Biochemist: The target is an ACT domain-containing protein from the Terrabacteria group.

Target sequence: MPEPLEMYDLSVPVEDGLATVERCAQALADAGVNIDAVNYSAAQDVKSIHLLVHDGVDAAGVLERALSAGVTCRPVHVYTLPNRPGILARYAGALVDAGLAIEFMYQATAKGVVVAAPDLDAVRAVFADAARNDSDQPAASPSN

Starting minibinder: METYVYRFTVEGVPFILDVVEDKETNTVNGELRFASEDESDAKAFNFDGITPEELLELAKLFAKVMIKAN

Modelled complex:
Amino acid sequence: MPEPLEMYDLSVPVEDGLATVERCAQALADAGVNIDAVNYSAAQDVKSIHLLVHDGVDAAGVLERALSAGVTCRPVHVYTLPNRPGILARYAGALVDAGLAIEFMYQATAKGVVVAAPDLDAVRAVFADAARNDSDQPAASPSN
Amino acid sequence: METYVYRFTVEGVPFILDVVEDKETNTVNGELRFASEDESDAKAFNFDGITPEELLELAKLFAKVMIKAN
């Protein structure tokens, strides 16, 4: 059973095209802040950039001072899921079946899925159960 | 899917950006790293609605972050 990483997602609206992104990058660089992923969301009326960081409170403060604009900081879990077709949809379905509220989910890298939710402990329990049920299913084996 | 590899420098430091473009979903997924490091040290860049060349320009901005955090 994989333990998730506990990290933070910073969300910044991108209203000035690349100018906002440049200000974010400059501010993070000046403060020596590490980032693990950058995700750009264009699915909403307002385009935004998501930054995955270890030190969410410090990084949010850096960006808010530099941008003079609101920065949303959310605690997140990062799960390493099996690399199989449909695995993300299966785990998302398990969350729906459990009736859990999910703020957002996205794939940060080939290594991880980011989840923000009001009850991350419940998400962890659902994913642990889904992982156990997945191991009970016969998988395609190269030994055939 | 289509793949791209960009090699570039920022502040005299060489980088590699590996990009996978999925035109069906209109997404680009990049992995940015110092040219001196293994792929395992790459930072993820996942974008929709942009081209691989646009992703490269964004990656150059965040290469500065990587230099300062190193």
């Amino acid at each position: 059973m994989p333990e998730p990483l506990e990290m933070y997602d910073l969300s910044v609206p991108v209203e000035d095209g690349l100018a906002t992104v440049e200000r974010c990058a400059q501010a993070l660089a000046d403060a020596g802040v590490n980032i693990d992923a950058v995700n750009y969301s264009a699915a909403q009326d307002v385009k935004s950039i998501h930054l995955l960081v270890h030190d969410g409170v410090d990084a949010a403060g850096v960006l808010e001072r530099a941008l003079s604009a609101g920065v949303t900081c959310r605690p997140v879990h990062v799960y390493t899921l099996p690399n199989r077709p449909g695995i993300l949809a299966r785990y998302a379905g398990a969350l729906v079946d459990a009736g859990l509220a999910i703020e957002f989910m996205y794939q940060a890298t080939a290594k991880g899925v980011v989840v923000a939710a009001p009850d991350l402990d419940a998400v962890r329990a659902v994913f642990a159960d889904a992982a156990r049920n997945d191991s009970d299913q016969p998988a395609a084996s190269p030994s055939n | 899917m289509e793949t791209y590899v960009y090699r570039f420098t920022v502040e005299g430091v060489p980088f590699i950006l590996d990009v996978v473009e999925d035109k069906e979903t209109n997404t680009v997924n990049g992995e940015l790293r110092f040219a001196s490091e293994d792929e395992s040290d790459a930072k993820a860049f996942n974008f929709d609605g942009i081209t691989p060349e646009e992703l490269l320009e964004l990656a150059k901005l965040f290469a500065k972050v990587m230099i300062k955090a190193n």

Structural biologist: All structures and outcomes here are computed rather than measured, with each variant judged by how a structure prediction model scores its interface.

Biochemist: What does Phe47Leu + Leu58Asn + Lys68Glu do to the binder?

Structural biologist: Originally, Phe47 rests on target Val38 and Tyr40, Leu58 on target Leu18 and Val21, and Lys68 on target Ala29. This design is far inferior by the score. The model cannot place it reliably, perhaps because a smaller residue at 47 and a polar one at 58 undermine hydrophobic packing.

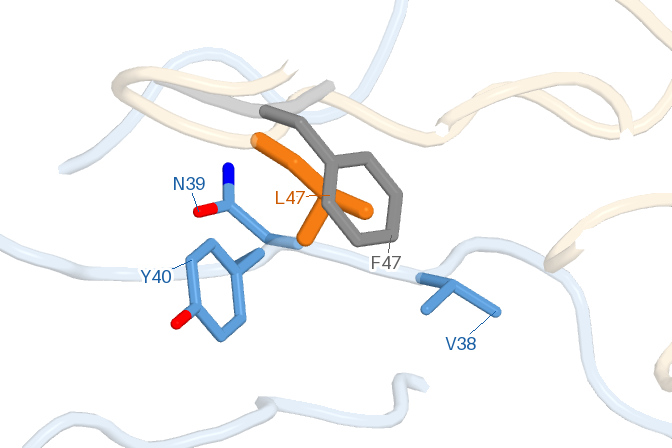
Phe47Leu, overlaid on the parent's pose near target Val38 and Tyr40, with the old side chain gray, the new one orange and target residues blue. These views use one predicted model apiece and draw its polar contacts as dashes; the text counts only contacts that most of the models share.

Biochemist: And Lys43Met + Asp48Glu + Lys68Arg?

Structural biologist: Lys43 forms a salt bridge with target Asp36, while Asp48 and Lys68 touch target Ala42 and Ala29, respectively. The result is far superior by the score and becomes the parent sequence. Met43 lies against target Ile35, Glu48 pairs backbones with target Tyr40, and Arg68 keeps lysine's contact. Nonpolar packing and longer strand pairing may both contribute.

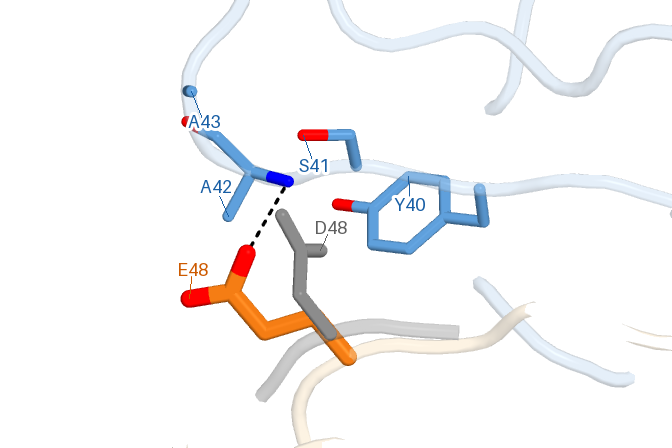
Asp48Glu beside target Tyr40 through Ala43.

Biochemist: What about Met1Ser + Met43Lys + Leu61Val?

Structural biologist: Met1 has no lasting contact, Met43 meets target Ile35, and Leu61 meets target Glu22. By the score, the design is far inferior. Val61 retains its partner, but Lys43 trades Ile35 for the Asp36 salt bridge, possibly a poor exchange because charged groups must shed water to pair.

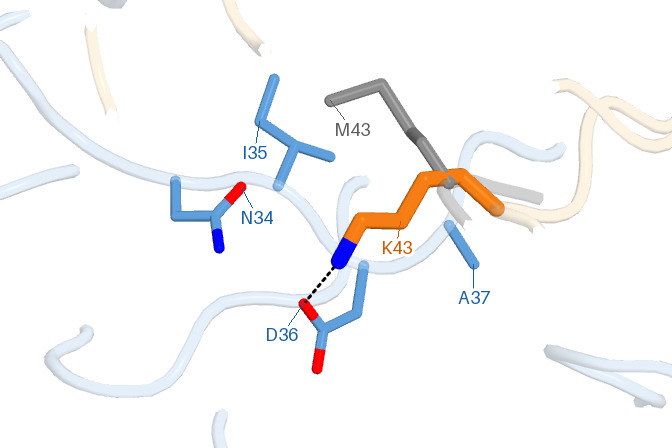
Met43Lys near target Ile35 and Asp36.

Biochemist: How does Asp41Pro + Ala42Tyr + Met43Arg + Glu48Asp fare?

Structural biologist: Binder Asp41 grazes target Lys111, to which binder Ala42 makes a backbone hydrogen bond; Met43 and Glu48 engage target Ile35 and Tyr40. It scores as far inferior. Arg43 and Asp48 add hydrogen bonds, but the altered loop leaves Lys111, and binder Ala44 loses target Ala37, suggesting a less snug strand.

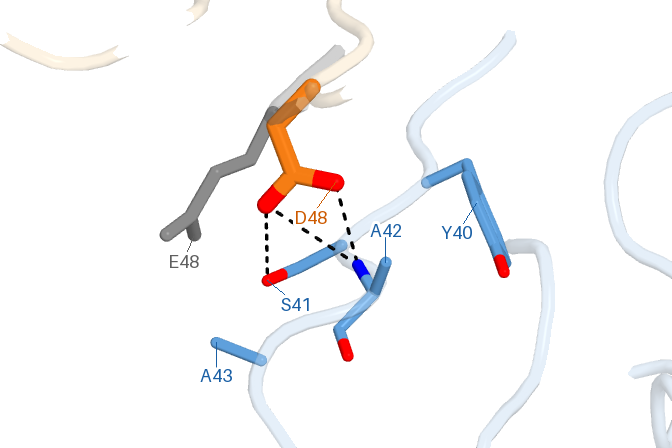
Glu48Asp alongside target Tyr40, Ser41 and Ala42.

Biochemist: What happens with Gly30Asp + Glu31Ala + Met43Arg + Asn46Ile?

Structural biologist: Gly30 brushes target Thr109, Glu31 contacts target Thr109 and Ala110, Met43 covers target Ile35, and Asn46 pairs with target Val38 and Tyr40. This one is inferior by the score. Ile46 preserves the backbone pairing, but positions 30 and 31 disengage and Arg43 shifts its packing to target Asp36; either change could matter.

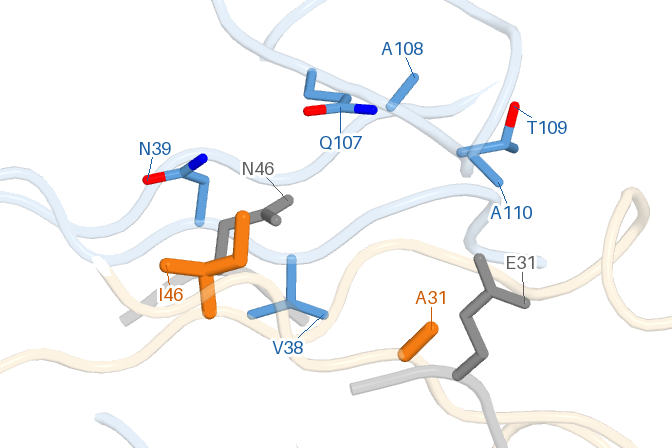
Asn46Ile + Glu31Ala with target Val38, Asn39, Thr109 and Ala110.

Biochemist: And Gly30Asn + Glu31Tyr + Phe45Met + Ala69Asp?

Structural biologist: Gly30 and Glu31 adjoin target Thr109, Phe45 sits on target Val38, and Ala69 on target Asn34. The score rates it far inferior. Although Tyr31 hydrogen-bonds to target Gln107, Met45 hardly reaches Val38 and binder Val65 loses target Leu28, so thinner hydrophobic packing is a plausible cause.

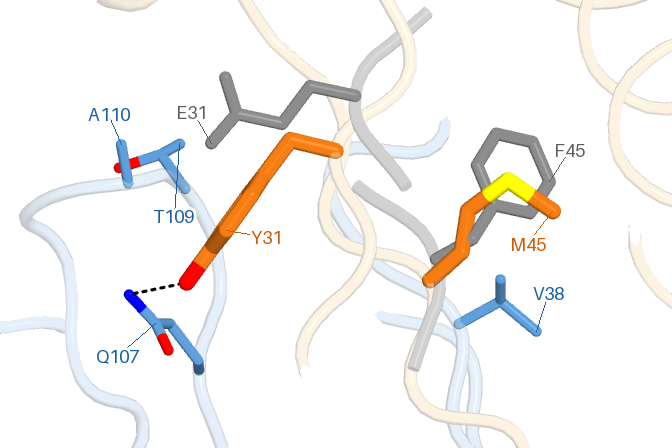
Glu31Tyr + Phe45Met near target Val38, Gln107 and Thr109.

Biochemist: What comes of Met43Lys + Leu58Ala + Arg68Lys?

Structural biologist: Met43 touches target Ile35, Leu58 target Leu18 and Val21, and Arg68 target Ala29. The design is far inferior by the score. Both lysines keep those partners, but Ala58 only skims Val21, probably leaving that greasy patch poorly covered.

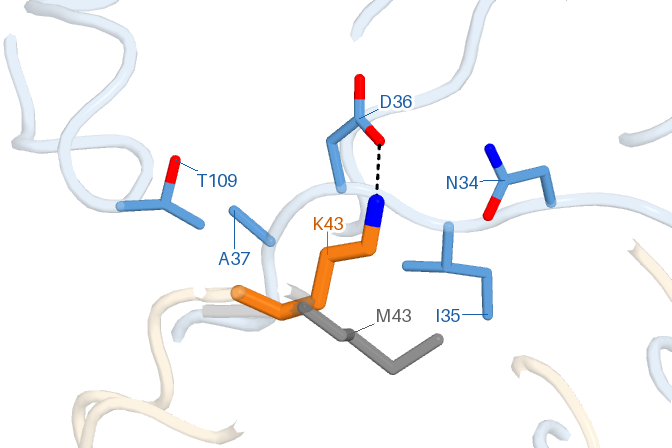
Met43Lys beside target Asn34 through Ala37.

Biochemist: How about Met43Lys + Glu48Asp + Leu61Ala + Arg68Lys?

Structural biologist: In order, the parent residues contact target Ile35, Tyr40, Glu22 and Ala29. This combination also scores as far inferior. Of those partners only Ile35 is lost, as Lys43 turns to target Asp36, which points tentatively to position 43.

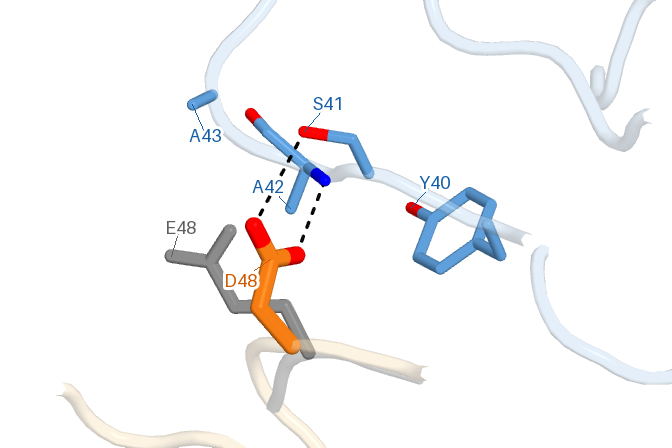
Glu48Asp against target Tyr40 through Ala43.

Biochemist: And Asp41Phe + Ala44Gln + Phe47Tyr + Lys64Arg?

Structural biologist: Asp41 and Lys64 barely reach the target. Ala44 pairs with target Asp36 and Val38, and Phe47 nestles among target Val21, Val38 and Tyr40. By the score, it is inferior. Gln44 and Arg64 hydrogen-bond to target Thr109 and Gln26, but Tyr47 keeps only Tyr40; its hydroxyl may suit the nonpolar site badly.

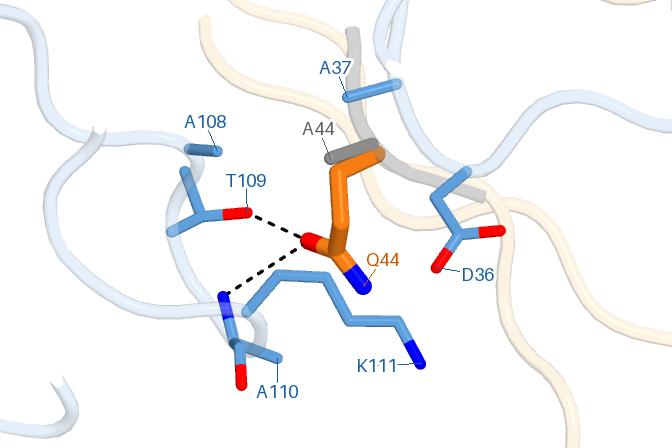
Ala44Gln among target Asp36, Ala37, Thr109 and Ala110.

Biochemist: What does Asn29Phe + Phe45Leu + Leu61Ala + Met66Lys give?

Structural biologist: Asn29 and Met66 graze target Thr109 and Asn34, while Phe45 and Leu61 lean on target Val38 and Glu22. The design is superior by the score and becomes the parent sequence. Phe29 settles on Thr109, Leu45 holds Val38, and binder Phe47 and Leu58 gain target Leu18 and Glu22. The smaller residues at 45 and 61 may let their neighbors fit closer.

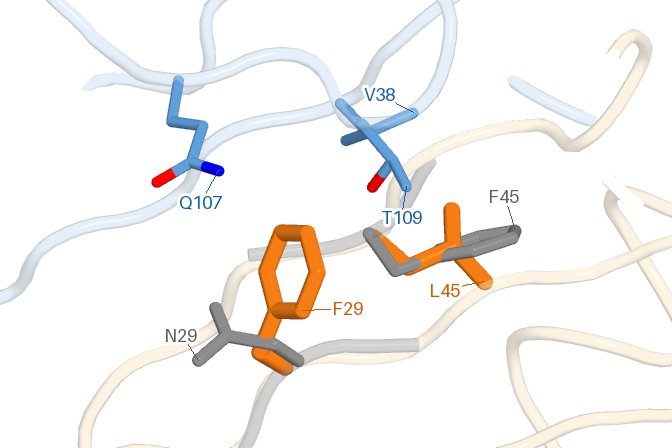
Phe45Leu + Asn29Phe with target Val38, Gln107 and Thr109.

Biochemist: What about Met43Arg + Ala44Val + Asn46Thr?

Structural biologist: Met43 covers target Ile35, and Ala44 and Asn46 pair along target Asp36, Val38 and Tyr40. The variant is far inferior by the score. Arg43 leaves Ile35 for a salt bridge with Asp36, and Val44 swaps its Asp36 pairing for target Ala108. Branched side chains may displace the strand.

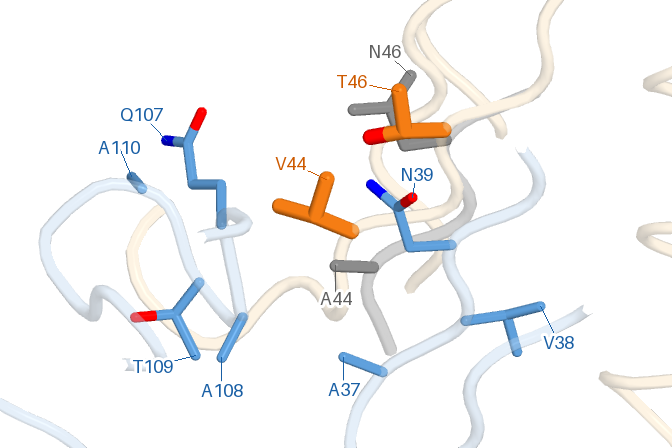
Ala44Val + Asn46Thr near target Val38, Asn39 and Ala108.

Biochemist: And Phe47Trp + Ala61Lys + Arg68Ile?

Structural biologist: Phe47 now touches target Leu18, Val21, Val38 and Tyr40; Ala61 brushes target Ala25, and Arg68 meets target Ala29. The score marks this as far inferior. Trp47 reaches target Ile49 but loses Leu18, while Lys61 forms a salt bridge with target Glu22, which binder Leu58 no longer touches. The added bulk may disturb the fit.

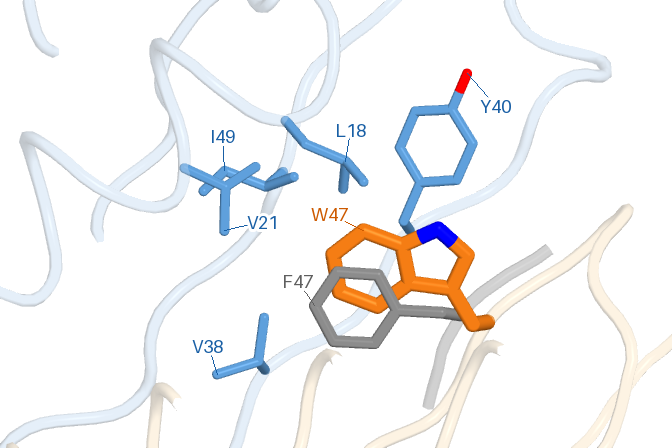
Phe47Trp amid target Leu18, Val21, Val38, Tyr40 and Ile49.

Biochemist: How does Phe29Asn + Met43Lys + Glu48Asp + Arg68Lys compare?

Structural biologist: Phe29, Met43 and Arg68 rest on target Thr109, Ile35 and Ala29, and Glu48 runs along target Tyr40 through Ala43. It is far inferior by the score. The replacements give up target Thr109, Ile35 and Ala43, and Lys43's salt bridge to target Asp36 apparently cannot compensate.

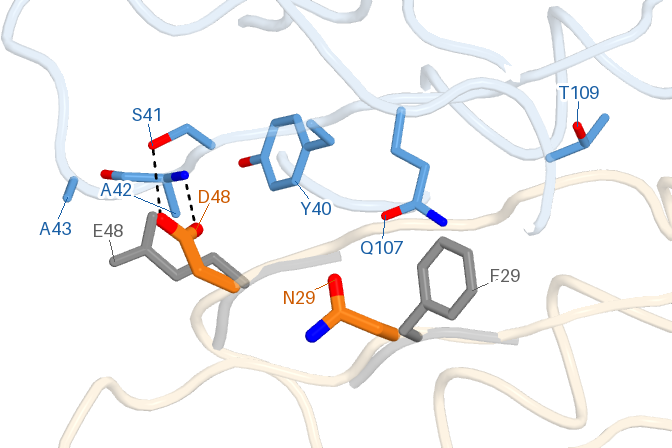
Glu48Asp + Phe29Asn with target Tyr40 through Ala43 and Thr109.

Biochemist: What follows from Asn46Asp + Phe47Gln + Leu58Glu?

Structural biologist: Asn46 pairs with the target strand, Phe47 fills the adjacent hydrophobic patch, and Leu58 touches target Leu18 and Glu22. The design scores as far inferior. No dependable bound arrangement emerges, plausibly because polar groups are costly to bury and Glu22 repels the new glutamate.

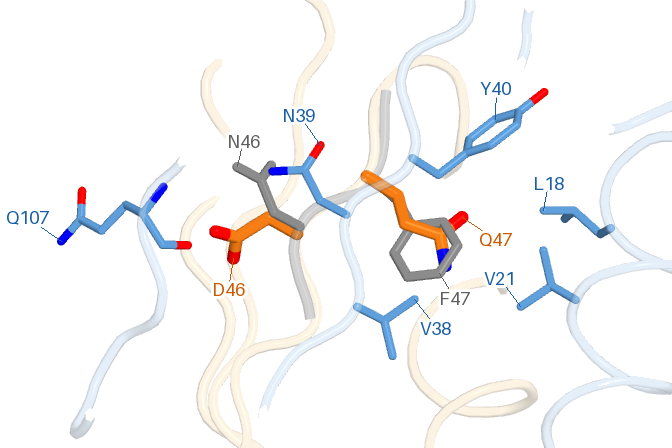
Phe47Gln + Asn46Asp, overlaid on the parent's pose near target Leu18, Val21, Val38 and Tyr40.

Biochemist: And Thr25Ala + Phe34Lys + Leu58Ile + Lys64Leu?

Structural biologist: Thr25 and Phe34 lack stable target contacts, Leu58 meets target Leu18 and Glu22, and Lys64 skims target Gln26 and Ala29. Superior by the score, this becomes the parent sequence. Ile58 adds target Val21 and Leu64 lies against Ala29, probably improving nonpolar packing between the helices. Contacts reveal no role for the other two mutations.

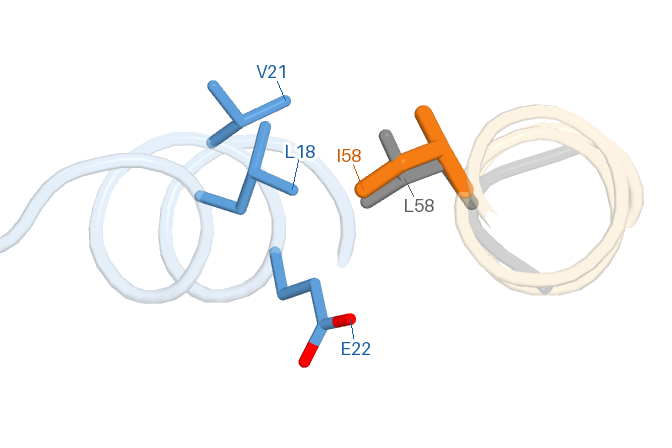
Leu58Ile facing target Leu18, Val21 and Glu22.

Biochemist: What about Ala44Ser + Leu45Phe + Glu48Ser + Ile58Leu?

Structural biologist: Ala44 tucks against target Ala37, Ala108 and Thr109, and Leu45 against target Val38. Glu48 spans target Tyr40 through Ala43, and Ile58 target Leu18, Val21 and Glu22. The result is inferior by the score. Both serines keep the backbone pairing but lose the packing, and Leu58 drops Glu22, suggesting that side-chain fit matters alongside pairing.

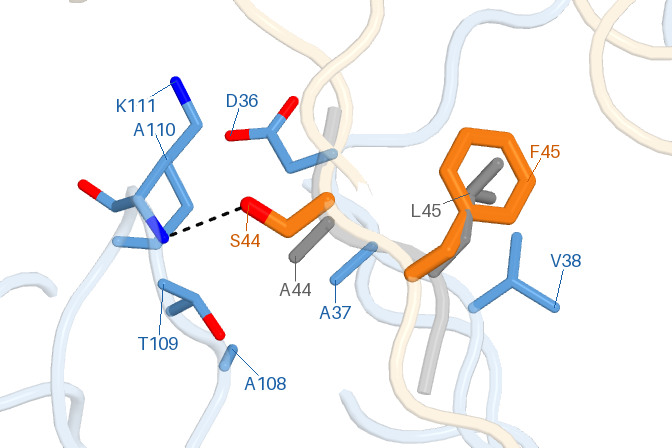
Ala44Ser + Leu45Phe near target Ala37, Val38, Ala108 and Thr109.

Biochemist: And Phe29Met + Phe47Tyr + Ile58Val?

Structural biologist: Phe29 touches target Gln107, while Phe47 and Ile58 share target Leu18 and Val21. By the score, the design is far inferior. Met29 adds target Thr109, but Tyr47 loses both shared partners and Val58 keeps only Leu18, likely loosening the hydrophobic center.

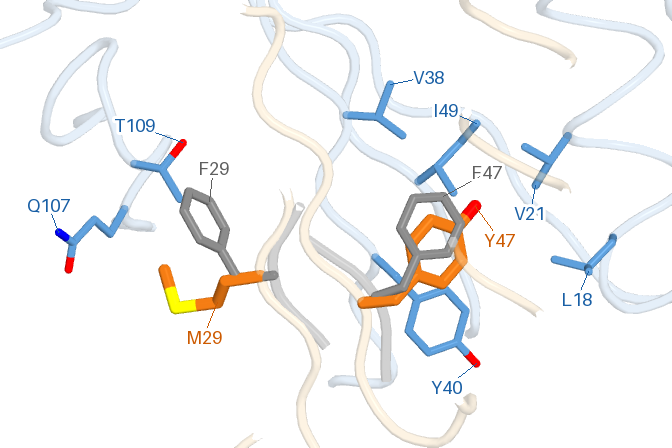
Phe47Tyr + Phe29Met with target Leu18, Val21, Tyr40, Gln107 and Thr109.

Biochemist: Which design is best overall?

Structural biologist: The one combining Lys43Met + Asp48Glu + Lys68Arg, Asn29Phe + Phe45Leu + Leu61Ala + Met66Lys, and Thr25Ala + Phe34Lys + Leu58Ile + Lys64Leu. It is far superior to the start by the score, with a confidently predicted interface.

Final sequence: METYVYRFTVEGVPFILDVVEDKEANTVFGELRKASEDESDAMALNFEGITPEELLEIAKAFALVKIRAN

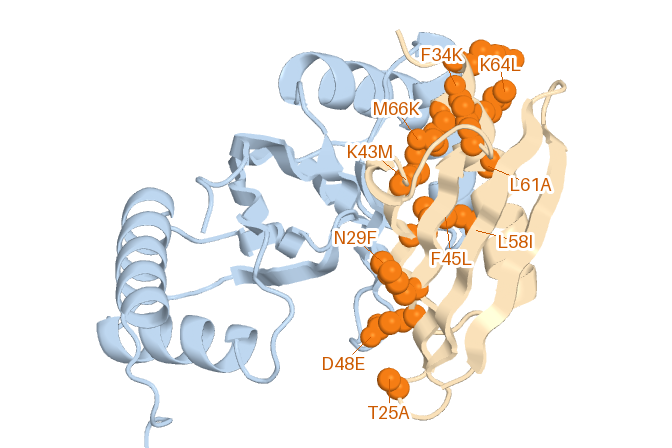
The final complex, with the target pale blue, the binder pale orange and side chains differing from the start as orange spheres.

Biochemist: So what does this target want from a binder?

Structural biologist: The predictions favor a strand whose positions 44, 46 and 48 pair backbones with target Asp36, Val38 and Tyr40. Along it, they prefer methionine at 43 against target Ile35, a small alanine at 44, leucine at 45 on Val38, and glutamate at 48 reaching target Ser41 through Ala43. Binder Phe47, Ile58, Phe62, Leu64 and Val65 supply hydrophobic cover for the target's helix and strand, with Phe29 beside target Gln107.

They disfavor lysine or arginine at 43, even with a salt bridge, any tested replacement of Phe47, and small or polar residues at 58. Extra hydrogen bonds do not appear to repay lost packing. Because the mutations always come in groups, each single-position preference remains an inference.